A methionine sits on a strand of the target, a DUF6884 domain-containing protein from Mycobacteriales, in a hydrophobic patch bordered by acidic side chains. A 66-residue minibinder lays its first helix across this site. All structures and binding outcomes here are computed rather than measured.

Target: MKGGVLVVVACAAAKREYPAPAAELYCSNHFTFMLTAARSEAADTTRVCGKPAGVAIVSALHGLVDLDTVIAPYDLKMGQPGACGPDLLAAQLCVRRPDEIIAMLPAAYLKALSAGVHLVNEAGIADIVLMDAFEAAPGIGYQRGVAASLLRNAGSIGTARLASIEVDSADG

Starting binder: MSYEDVRLPYAELRQIYKVFKRRMDNLGMSFEELVDYIKENLEIGKEKSREELRVIMANIYERYMR

This is the structural model for those sequences.
């Protein structure tokens, strides 16, 4: 997806035993919950802001992966030899060129993605805004709390009220 | 007052950001008009003082919208 908003979640260790679309390959309860929240936040961003929004997974092996991409199960963790690093992510970001990334990522994944974003921005290839959803605390409890709150907040901003309020300051 | 004094959970910061982005980008609403809008229309706006909201919104602008 070029332009727009990209919500990213991390892959999981628990995987199906056969190739599947990335959204279906990872099968832990935590992953499923995070993906659900990410899909909801992407949809709500489009509803409120009028910008394209979608979800991708940061795979330890494959870097950024679309939800529909069929991949085989693998056994690799971030930080291991051959795992996704900033260079791979930067290359993928050069192609995708999102305007904004909302990162719902554990620390190791966020570190790699943040470095990838920095590389493309410093090179002048893109001007990506990265928002770290888990900045306040590293624990899985906080992360799940953020996801729960994003789900609860979905739909709460009234777009009719946003559209109906006139603003004359831009012309003054 | 600093941002540390009025820190928000991410999901609430994200709600403010989305309204901010929509209205600044599409409707040209001034910063102070946006503070008024958030105070009147979002639950977090009703929980925070006008000064607290102003600080939060200035931080969002500096970190994410410049």
């Amino acid at each position: 997806m070029k332009g727009g908003v990209l919500v990213v979640v991390a892959c999981a260790a628990a995987k199906r035993e056969y190739p599947a679309p990335a959204a279906e390959l990872y099968c832990s309860n935590h992953f499923t919950f995070m993906l659900t929240a990410a899909r909801s936040e992407a949809a709500d961003t489009t509803r409120v802001c009028g910008k394209p929004a979608g979800v991708a997974i940061v795979s330890a092996l494959h870097g950024l992966v679309d939800l529909d991409t069929v991949i085989a199960p693998y056994d690799l963790k971030m930080g291991q030899p051959g795992a996704c690093g900033p260079d791979l992510l930067a290359a993928q970001l050069c192609v995708r060129r999102p305007d904004e990334i909302i990162a719902m990522l554990p620390a190791a994944y966020l570190k790699a993605l943040s470095a990838g974003v920095h590389l493309v921005n410093e090179a002048g290839i893109a001007d990506i805004v990265l928002m770290d959803a888990f900045e306040a605390a590293p624990g899985i409890g906080y992360q799940r709390g953020v996801a729960a709150s994003l789900l609860r907040n979905a739909g709460s901003i009234g777009t009719a009220r946003l559209a109906s309020i006139e603003v004359d300051s831009a012309d003054g | 007052m600093s941002y540390e004094d009025v820190r928000l959970p991410y999901a609430e910061l994200r709600q403010i950001y989305k309204v901010f982005k929509r209205r600044m980008d599409n409707l040209g609403m001034s910063f102070e008009e946006l503070v008024d809008y958030i105070k009147e229309n979002l639950e977090i706006g009703k929980e925070k003082s006008r000064e607290e909201l102003r600080v939060i919104m200035a931080n969002i602008y500096e970190r994410y919208m410049r």

That methionine is the target's M131. Every change is in the binder, and the contact partners named belong to the target. Each candidate is built from and compared with the reference, the best design so far.

Q: E33 and N41, on helix 2, make no lasting target contact. Do the predictions make E33F+N41G worth synthesizing for tighter binding?

A: No, it is predicted to bind worse, with no reliable placement on the target. Glycine may destabilize the helix, though neither change is tested alone.

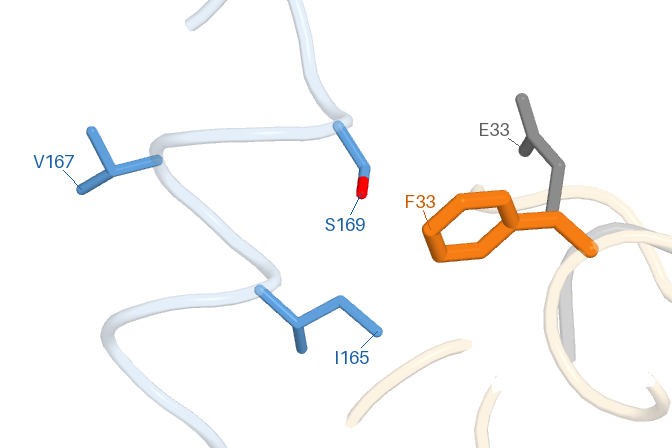
E33F near target I165, V167 and S169, with the old side chain gray, the new one orange and target residues blue. Only one of the repeated predictions is pictured each time, with dashes for its possible hydrogen bonds; the text follows the consensus of the predictions, so the two can differ.

Q: Y10 rests against I102, M131, A133 and V146, and Y37 against L162. If the binder carried Y10R+Y37R, would predicted binding strengthen?

A: No, it is expected to weaken greatly, and the pose is uncertain. Charged arginines probably suit these hydrophobic surfaces poorly.

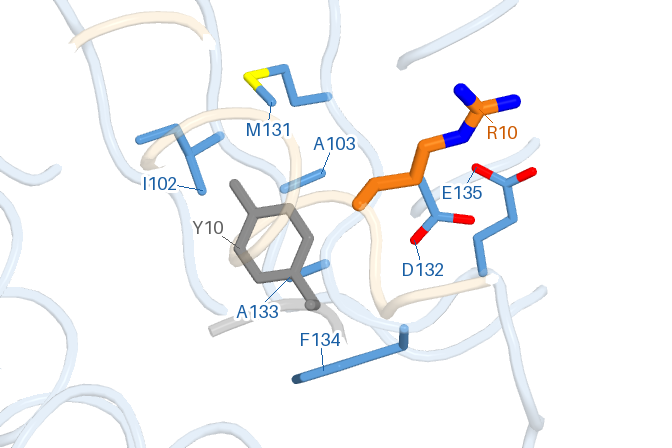
Y10R laid onto the earlier pose, near target I102, M131 and A133.

Q: Y10 occupies the M131 patch, R23 touches L162 and hydrogen-bonds to its backbone, and Y61 has no regular partner. How does Y10F+R23N+Y61L change predicted affinity?

A: It rises greatly, making this the reference. F10 keeps the tyrosine's contacts and adds D132 and L150, while N23 and L61 hold none. R14 gains a salt bridge to E100. Dropping the hydroxyl plausibly lets the ring settle better, but the credit cannot be divided among the changes.

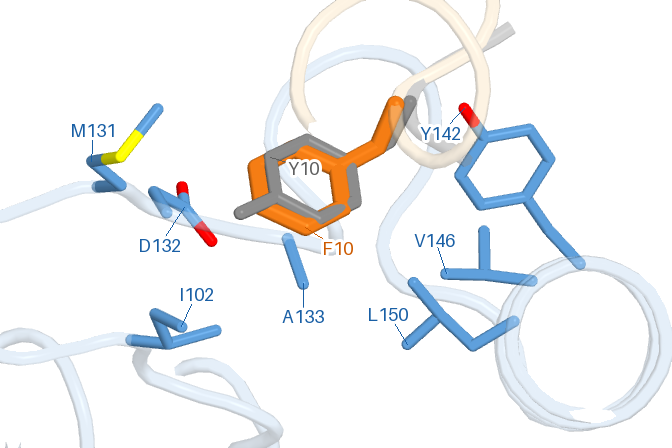
Y10F among target I102, M131, V146 and L150.

Q: E12 grazes N153, and Y37 leans on L162. Is E12S+Y37F worth making?

A: No, predicted binding is far worse. S12 still grazes N153, but the pose shifts, F37 meets I157 and R161, and R22 leaves T159. The hydroxyl at position 37 may help position helix 2.

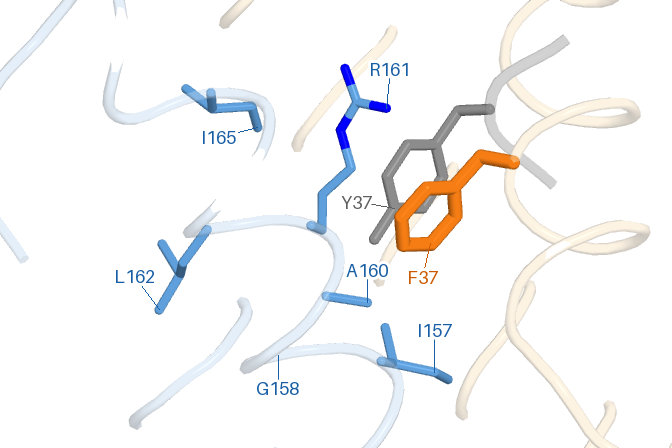
Y37F with target I157, R161 and L162.

Q: R14 forms salt bridges with E41 and E100 and a hydrogen bond with T45. L27 touches L162, and Y64 covers V129 and M131. Would R14Y+L27M+Y64K strengthen modelled binding?

A: No, it would weaken sharply. Y14 keeps the hydrogen bond but forms no salt bridges, M27 only brushes R161, and K64 loses steady contact. Giving up both charge pairing and hydrophobic packing is the likely cost.

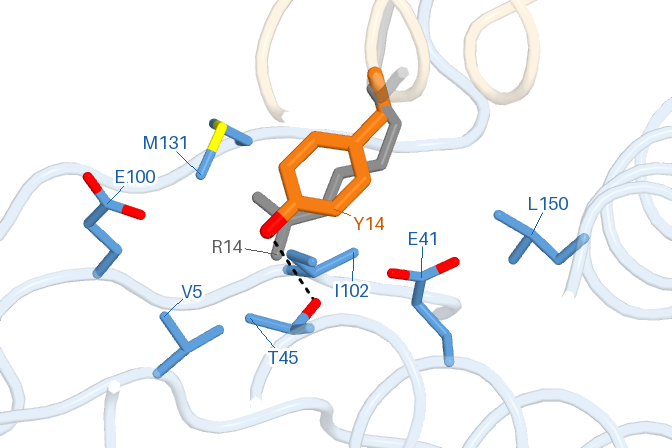
R14Y with target E41, T45 and E100.

Q: E12 skims N153, Q15 touches N153 and I157 and hydrogen-bonds to S156, and E33 lacks a partner. What does E12Y+Q15N+E33Y do to affinity?

A: Predicted affinity falls steeply, and no dependable pose emerges. The shorter asparagine might fail to reach S156, though either tyrosine could contribute.

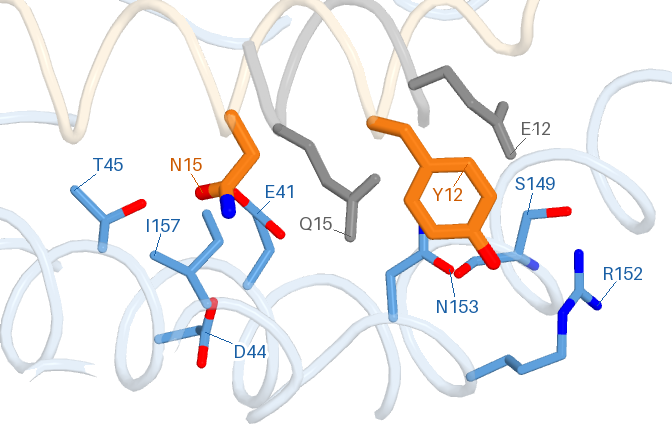
E12Y+Q15N overlaid on the earlier pose, near target N153 and I157.

Q: L27 contacts L162, the loop residue L42 contacts I157, and E47 has no stable contact. Is L27K+L42F+E47L worth synthesizing?

A: No, it is predicted to bind much worse. Its placement is unresolved, but a charge at 27 and a bulky ring at 42 may both disturb packing that leucine provides.

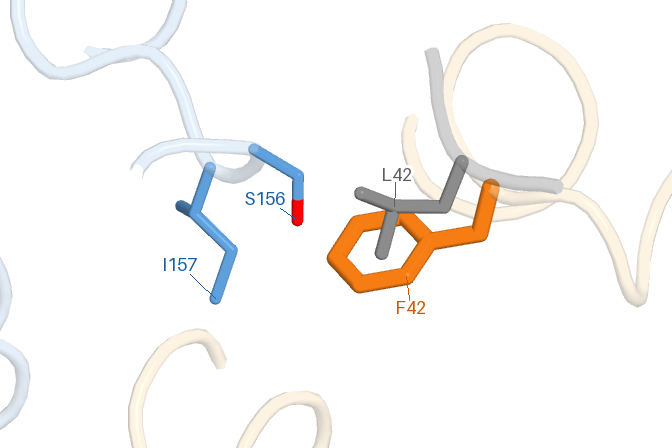
L42F superimposed on the earlier pose, beside target S156 and I157.

Q: F10 fills the M131 patch, while R22 touches V48 and T159 and hydrogen-bonds to the V48 backbone. With F10L+R22K, would computed binding get stronger?

A: No, it would get far weaker, leaving no trustworthy pose. Leucine offers less surface than phenylalanine, and lysine fewer hydrogen-bonding options than arginine. Either could matter.

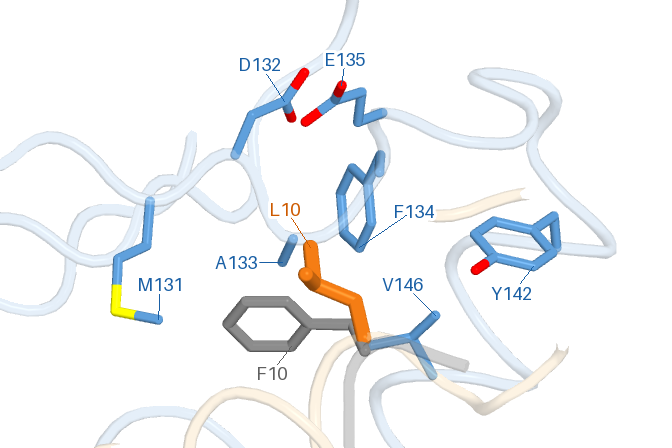
F10L laid onto the earlier pose, near target M131, A133 and V146.

Q: F10 lies against the M131 patch, Y37 against L162 and L42 against I157. How does F10I+Y37I+L42S affect affinity?

A: It lowers predicted affinity greatly, and the binder cannot be placed reliably. Shrinking three packing side chains together probably removes too much hydrophobic surface.

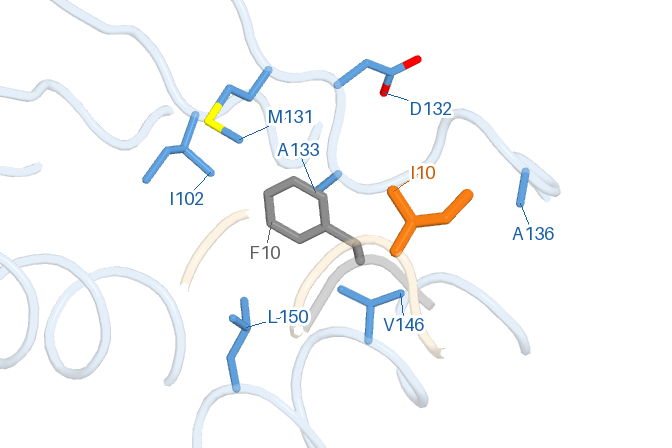
F10I overlaid on the earlier pose, among target I102, M131 and L150.

Q: E33 has no consistent partner, and L42 rests on I157. Is E33R+L42S worth making?

A: No, it is expected to bind worse. R33 brushes I165 and S42 still meets I157. Q15 gains hydrogen bonds, but K18 leaves I157 and K21 loses its salt bridge with E100. Small, polar serine may cover I157 less well than leucine.

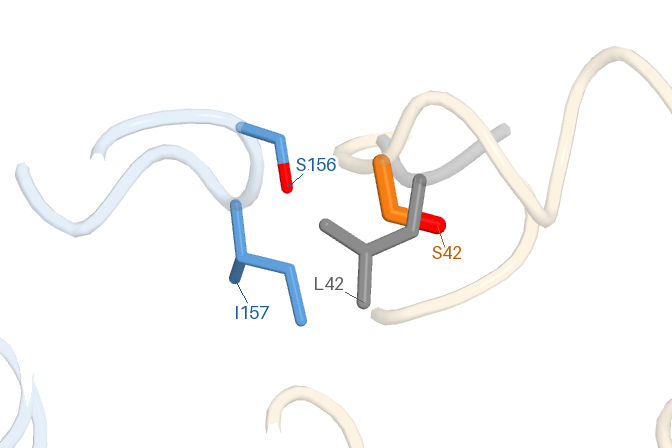
L42S beside target S156 and I157.

Q: F10 sits in the M131 patch, and E12 just reaches N153. If the binder carried F10Y+E12M, would predicted binding improve?

A: No, it would weaken greatly. Y10 makes a backbone hydrogen bond to Y142 but loses M131, D132 and L150. M12 has no lasting contact, and R14 loses its bridge to E100. This again suggests that the patch disfavors the hydroxyl, although E12M may share the blame.

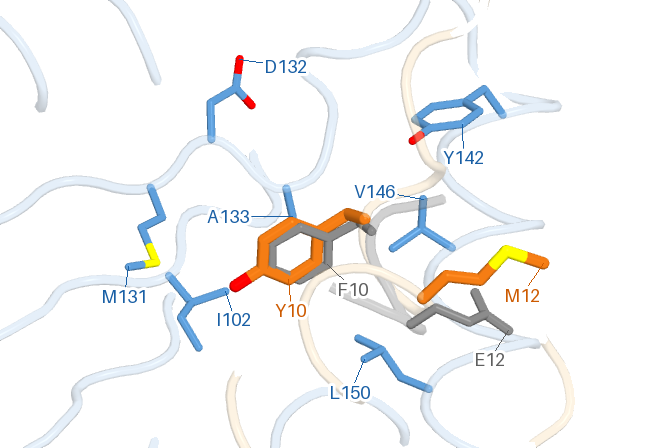
F10Y+E12M with target M131, Y142 and L150.

Q: F10 contacts the M131 patch, Q15 hydrogen-bonds to S156, and Y17 touches M131 and hydrogen-bonds to E100. How does F10I+Q15N+Y17V change affinity?

A: Computed affinity drops sharply, with no credible pose. Removing two aromatic rings from around M131 is a plausible cause.

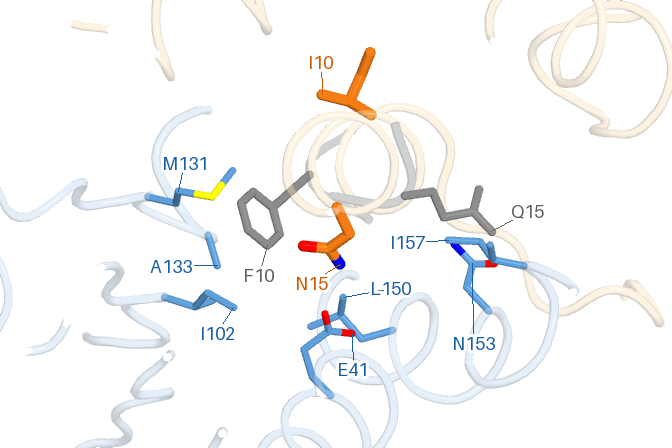
F10I+Q15N placed on the earlier pose, near target M131, N153 and I157.

Q: Neither F20 on helix 1 nor N59 on helix 4 steadily touches the target. Is F20M+N59Y worth synthesizing?

A: Likely yes. Predicted binding improves, and this becomes the reference. Neither new residue engages the target, while K21 loses its bridge to E100 and R22 its packing on V48 and T159. The contacts do not explain the gain.

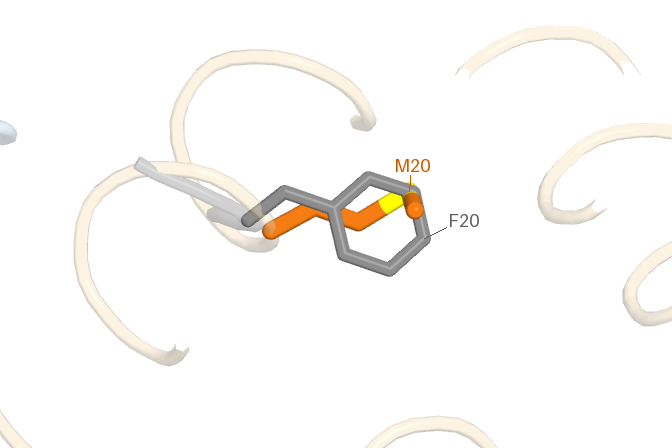
F20M, with no target residue close enough to draw.

Q: Q15 meets N153, S156 and I157, K18 forms salt bridges with E41 and D44, and Y64 covers V129 and M131. Would Q15L+K18R+Y64I tighten modelled binding?

A: No, it would be far weaker. L15 keeps only I157, R18 bridges only to E41, and I64 keeps only M131. R14 also loses its bridge to E100. Poorer charge pairing and thinner packing may add up.

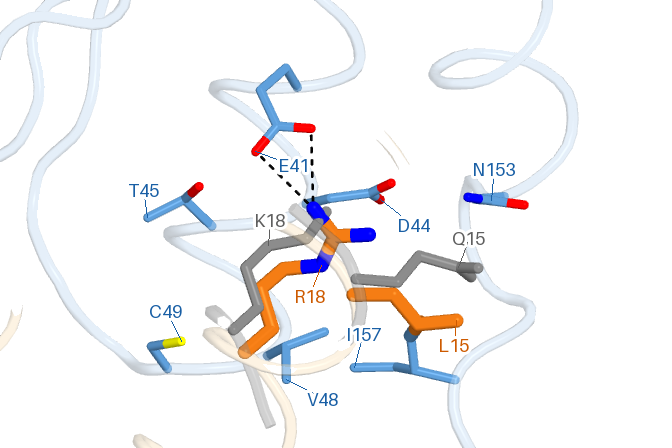
Q15L+K18R with target E41, D44, N153 and I157.

Q: F10 nestles in the M131 patch, and R14 links E41, E100 and T45. What does F10L+R14K do to affinity?

A: Predicted affinity falls a long way, and the pose is unreliable. Both changes look conservative, so shape may matter: leucine lacks the flat ring, and lysine the forked tip that reaches several partners.

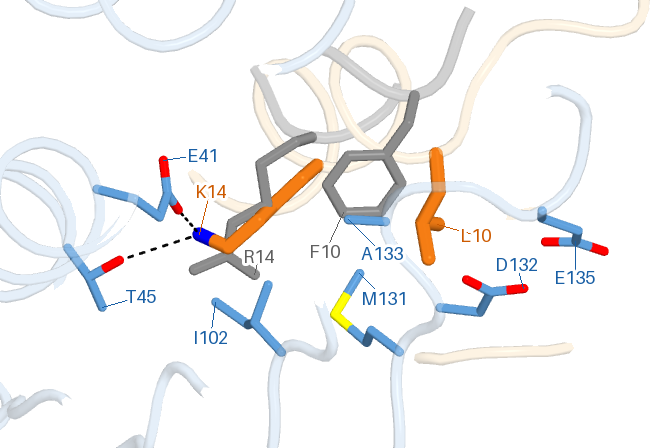
F10L+R14K laid onto the earlier pose, near target E41, T45 and M131.

Q: F10 and R14 hold those same contacts, and Y64 lies on V129 and M131. Is F10R+R14I+Y64F worth making?

A: No, predicted binding is worse. R10 lies along M131, A133 and E135, I14 meets M131, A133 and L150, and F64 keeps the tyrosine's partners. Isoleucine may partly refill the hydrophobic patch, but the salt bridges from positions 14 and 63 are gone.

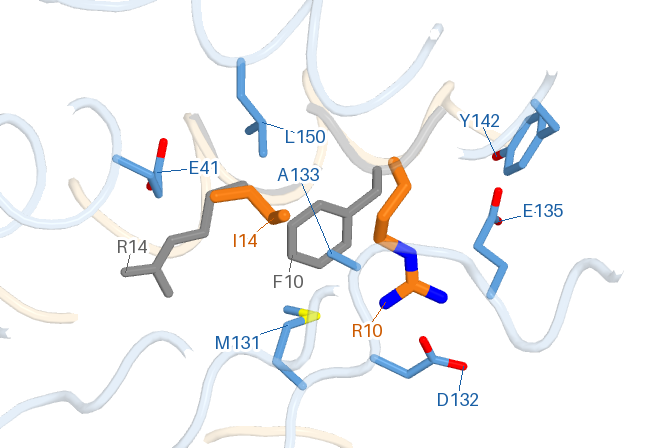
F10R+R14I with target M131, A133, E135 and L150.

Q: L27 touches L162, and R63 forms a salt bridge with E135. If the binder carried L27R+R63Q, would computed binding strengthen?

A: No, it would weaken greatly. The binder adopts a different pose, with Q63 on A136 and no steady partner for R27. The two lost contacts may help hold its orientation.

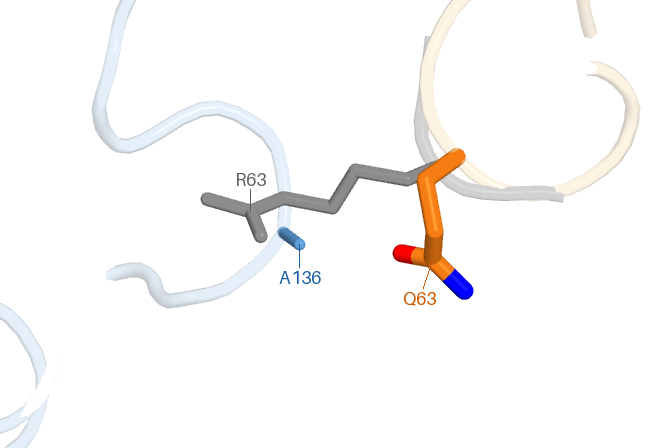
R63Q near target A136, with the old binder laid onto the new pose.

Q: K21 lightly touches C49 and K51, and D25 forms a salt bridge with K51. How does K21Y+D25E change affinity?

A: Predicted affinity stays about the same, so the reference stands. Y21 rests on C49 and K51 and hydrogen-bonds to the latter, while E25 loses the bridge. Gain and loss may cancel.

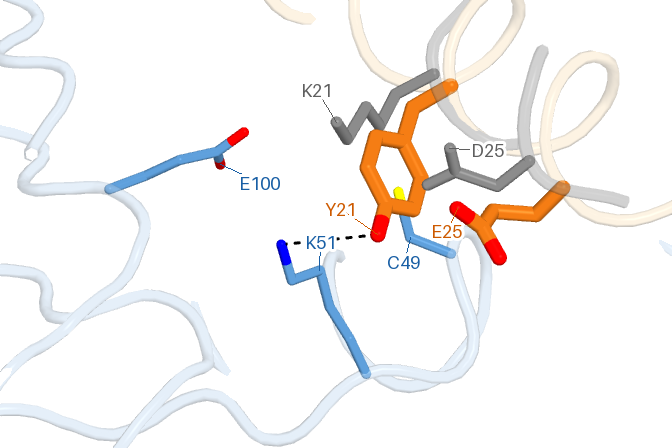
K21Y+D25E with target C49, K51 and E100.

Q: Q15 touches N153 and I157 and hydrogen-bonds to S156, while L34 on helix 2 has no regular contact. Is Q15I+L34T worth synthesizing?

A: Likely yes. It is predicted to bind better and becomes the reference. I15 keeps N153 and I157 without the hydrogen bond, and T34 has no partner. R22 and N26 gain hydrogen bonds to the backbones of G158 and C49, respectively, while D25 loses its bridge. Isoleucine may fit well against I157, but it is not tested alone, and the candidate with leucine here fares poorly.

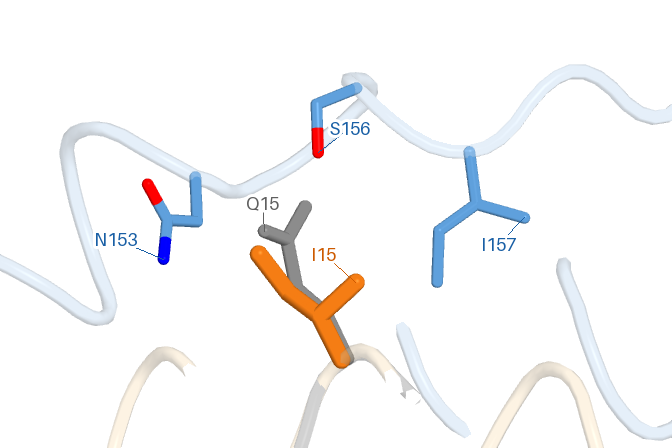
Q15I with target N153, S156 and I157.

That candidate is the best overall, with far better predicted binding than the start and a confidently modelled interface. It carries Y10F+Q15I+F20M+R23N+L34T+N59Y+Y61L.

Final binder: MSYEDVRLPFAELRIIYKVMKRNMDNLGMSFEETVDYIKENLEIGKEKSREELRVIMAYILERYMR

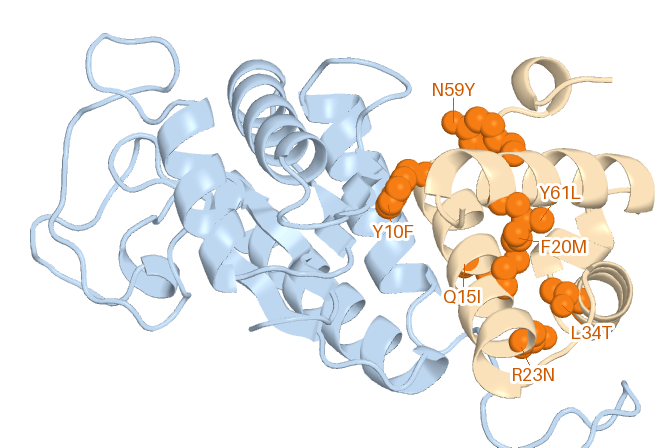
The final complex, with the target pale blue, the binder pale orange and side chains that differ from the start as orange spheres.

The predictions favor a first helix that serves both the hydrophobic patch and its acidic border. That means phenylalanine at 10 against the target's I102, M131, V146 and L150, arginine at 14 between E41 and E100, and lysine at 18 pairing with E41 and D44. Tyrosine at 17 spans both kinds of surface, touching M131 and hydrogen-bonding to E100.

Around that center, they favor hydrophobic cover: binder I15, V19 and L42 on target I157, binder L27 and Y37 on target L162, and an aromatic ring at 64 over V129 and M131. Arginines at 22 and 63 add polar links to the target's backbone and E135.

Because every candidate combines changes, these preferences remain inferences. Still, the predictions argue against a hydroxyl, a charge or a smaller side chain at 10, against replacing R14 even with lysine, and against putting charged or small polar residues in place of the leucines at 27 and 42.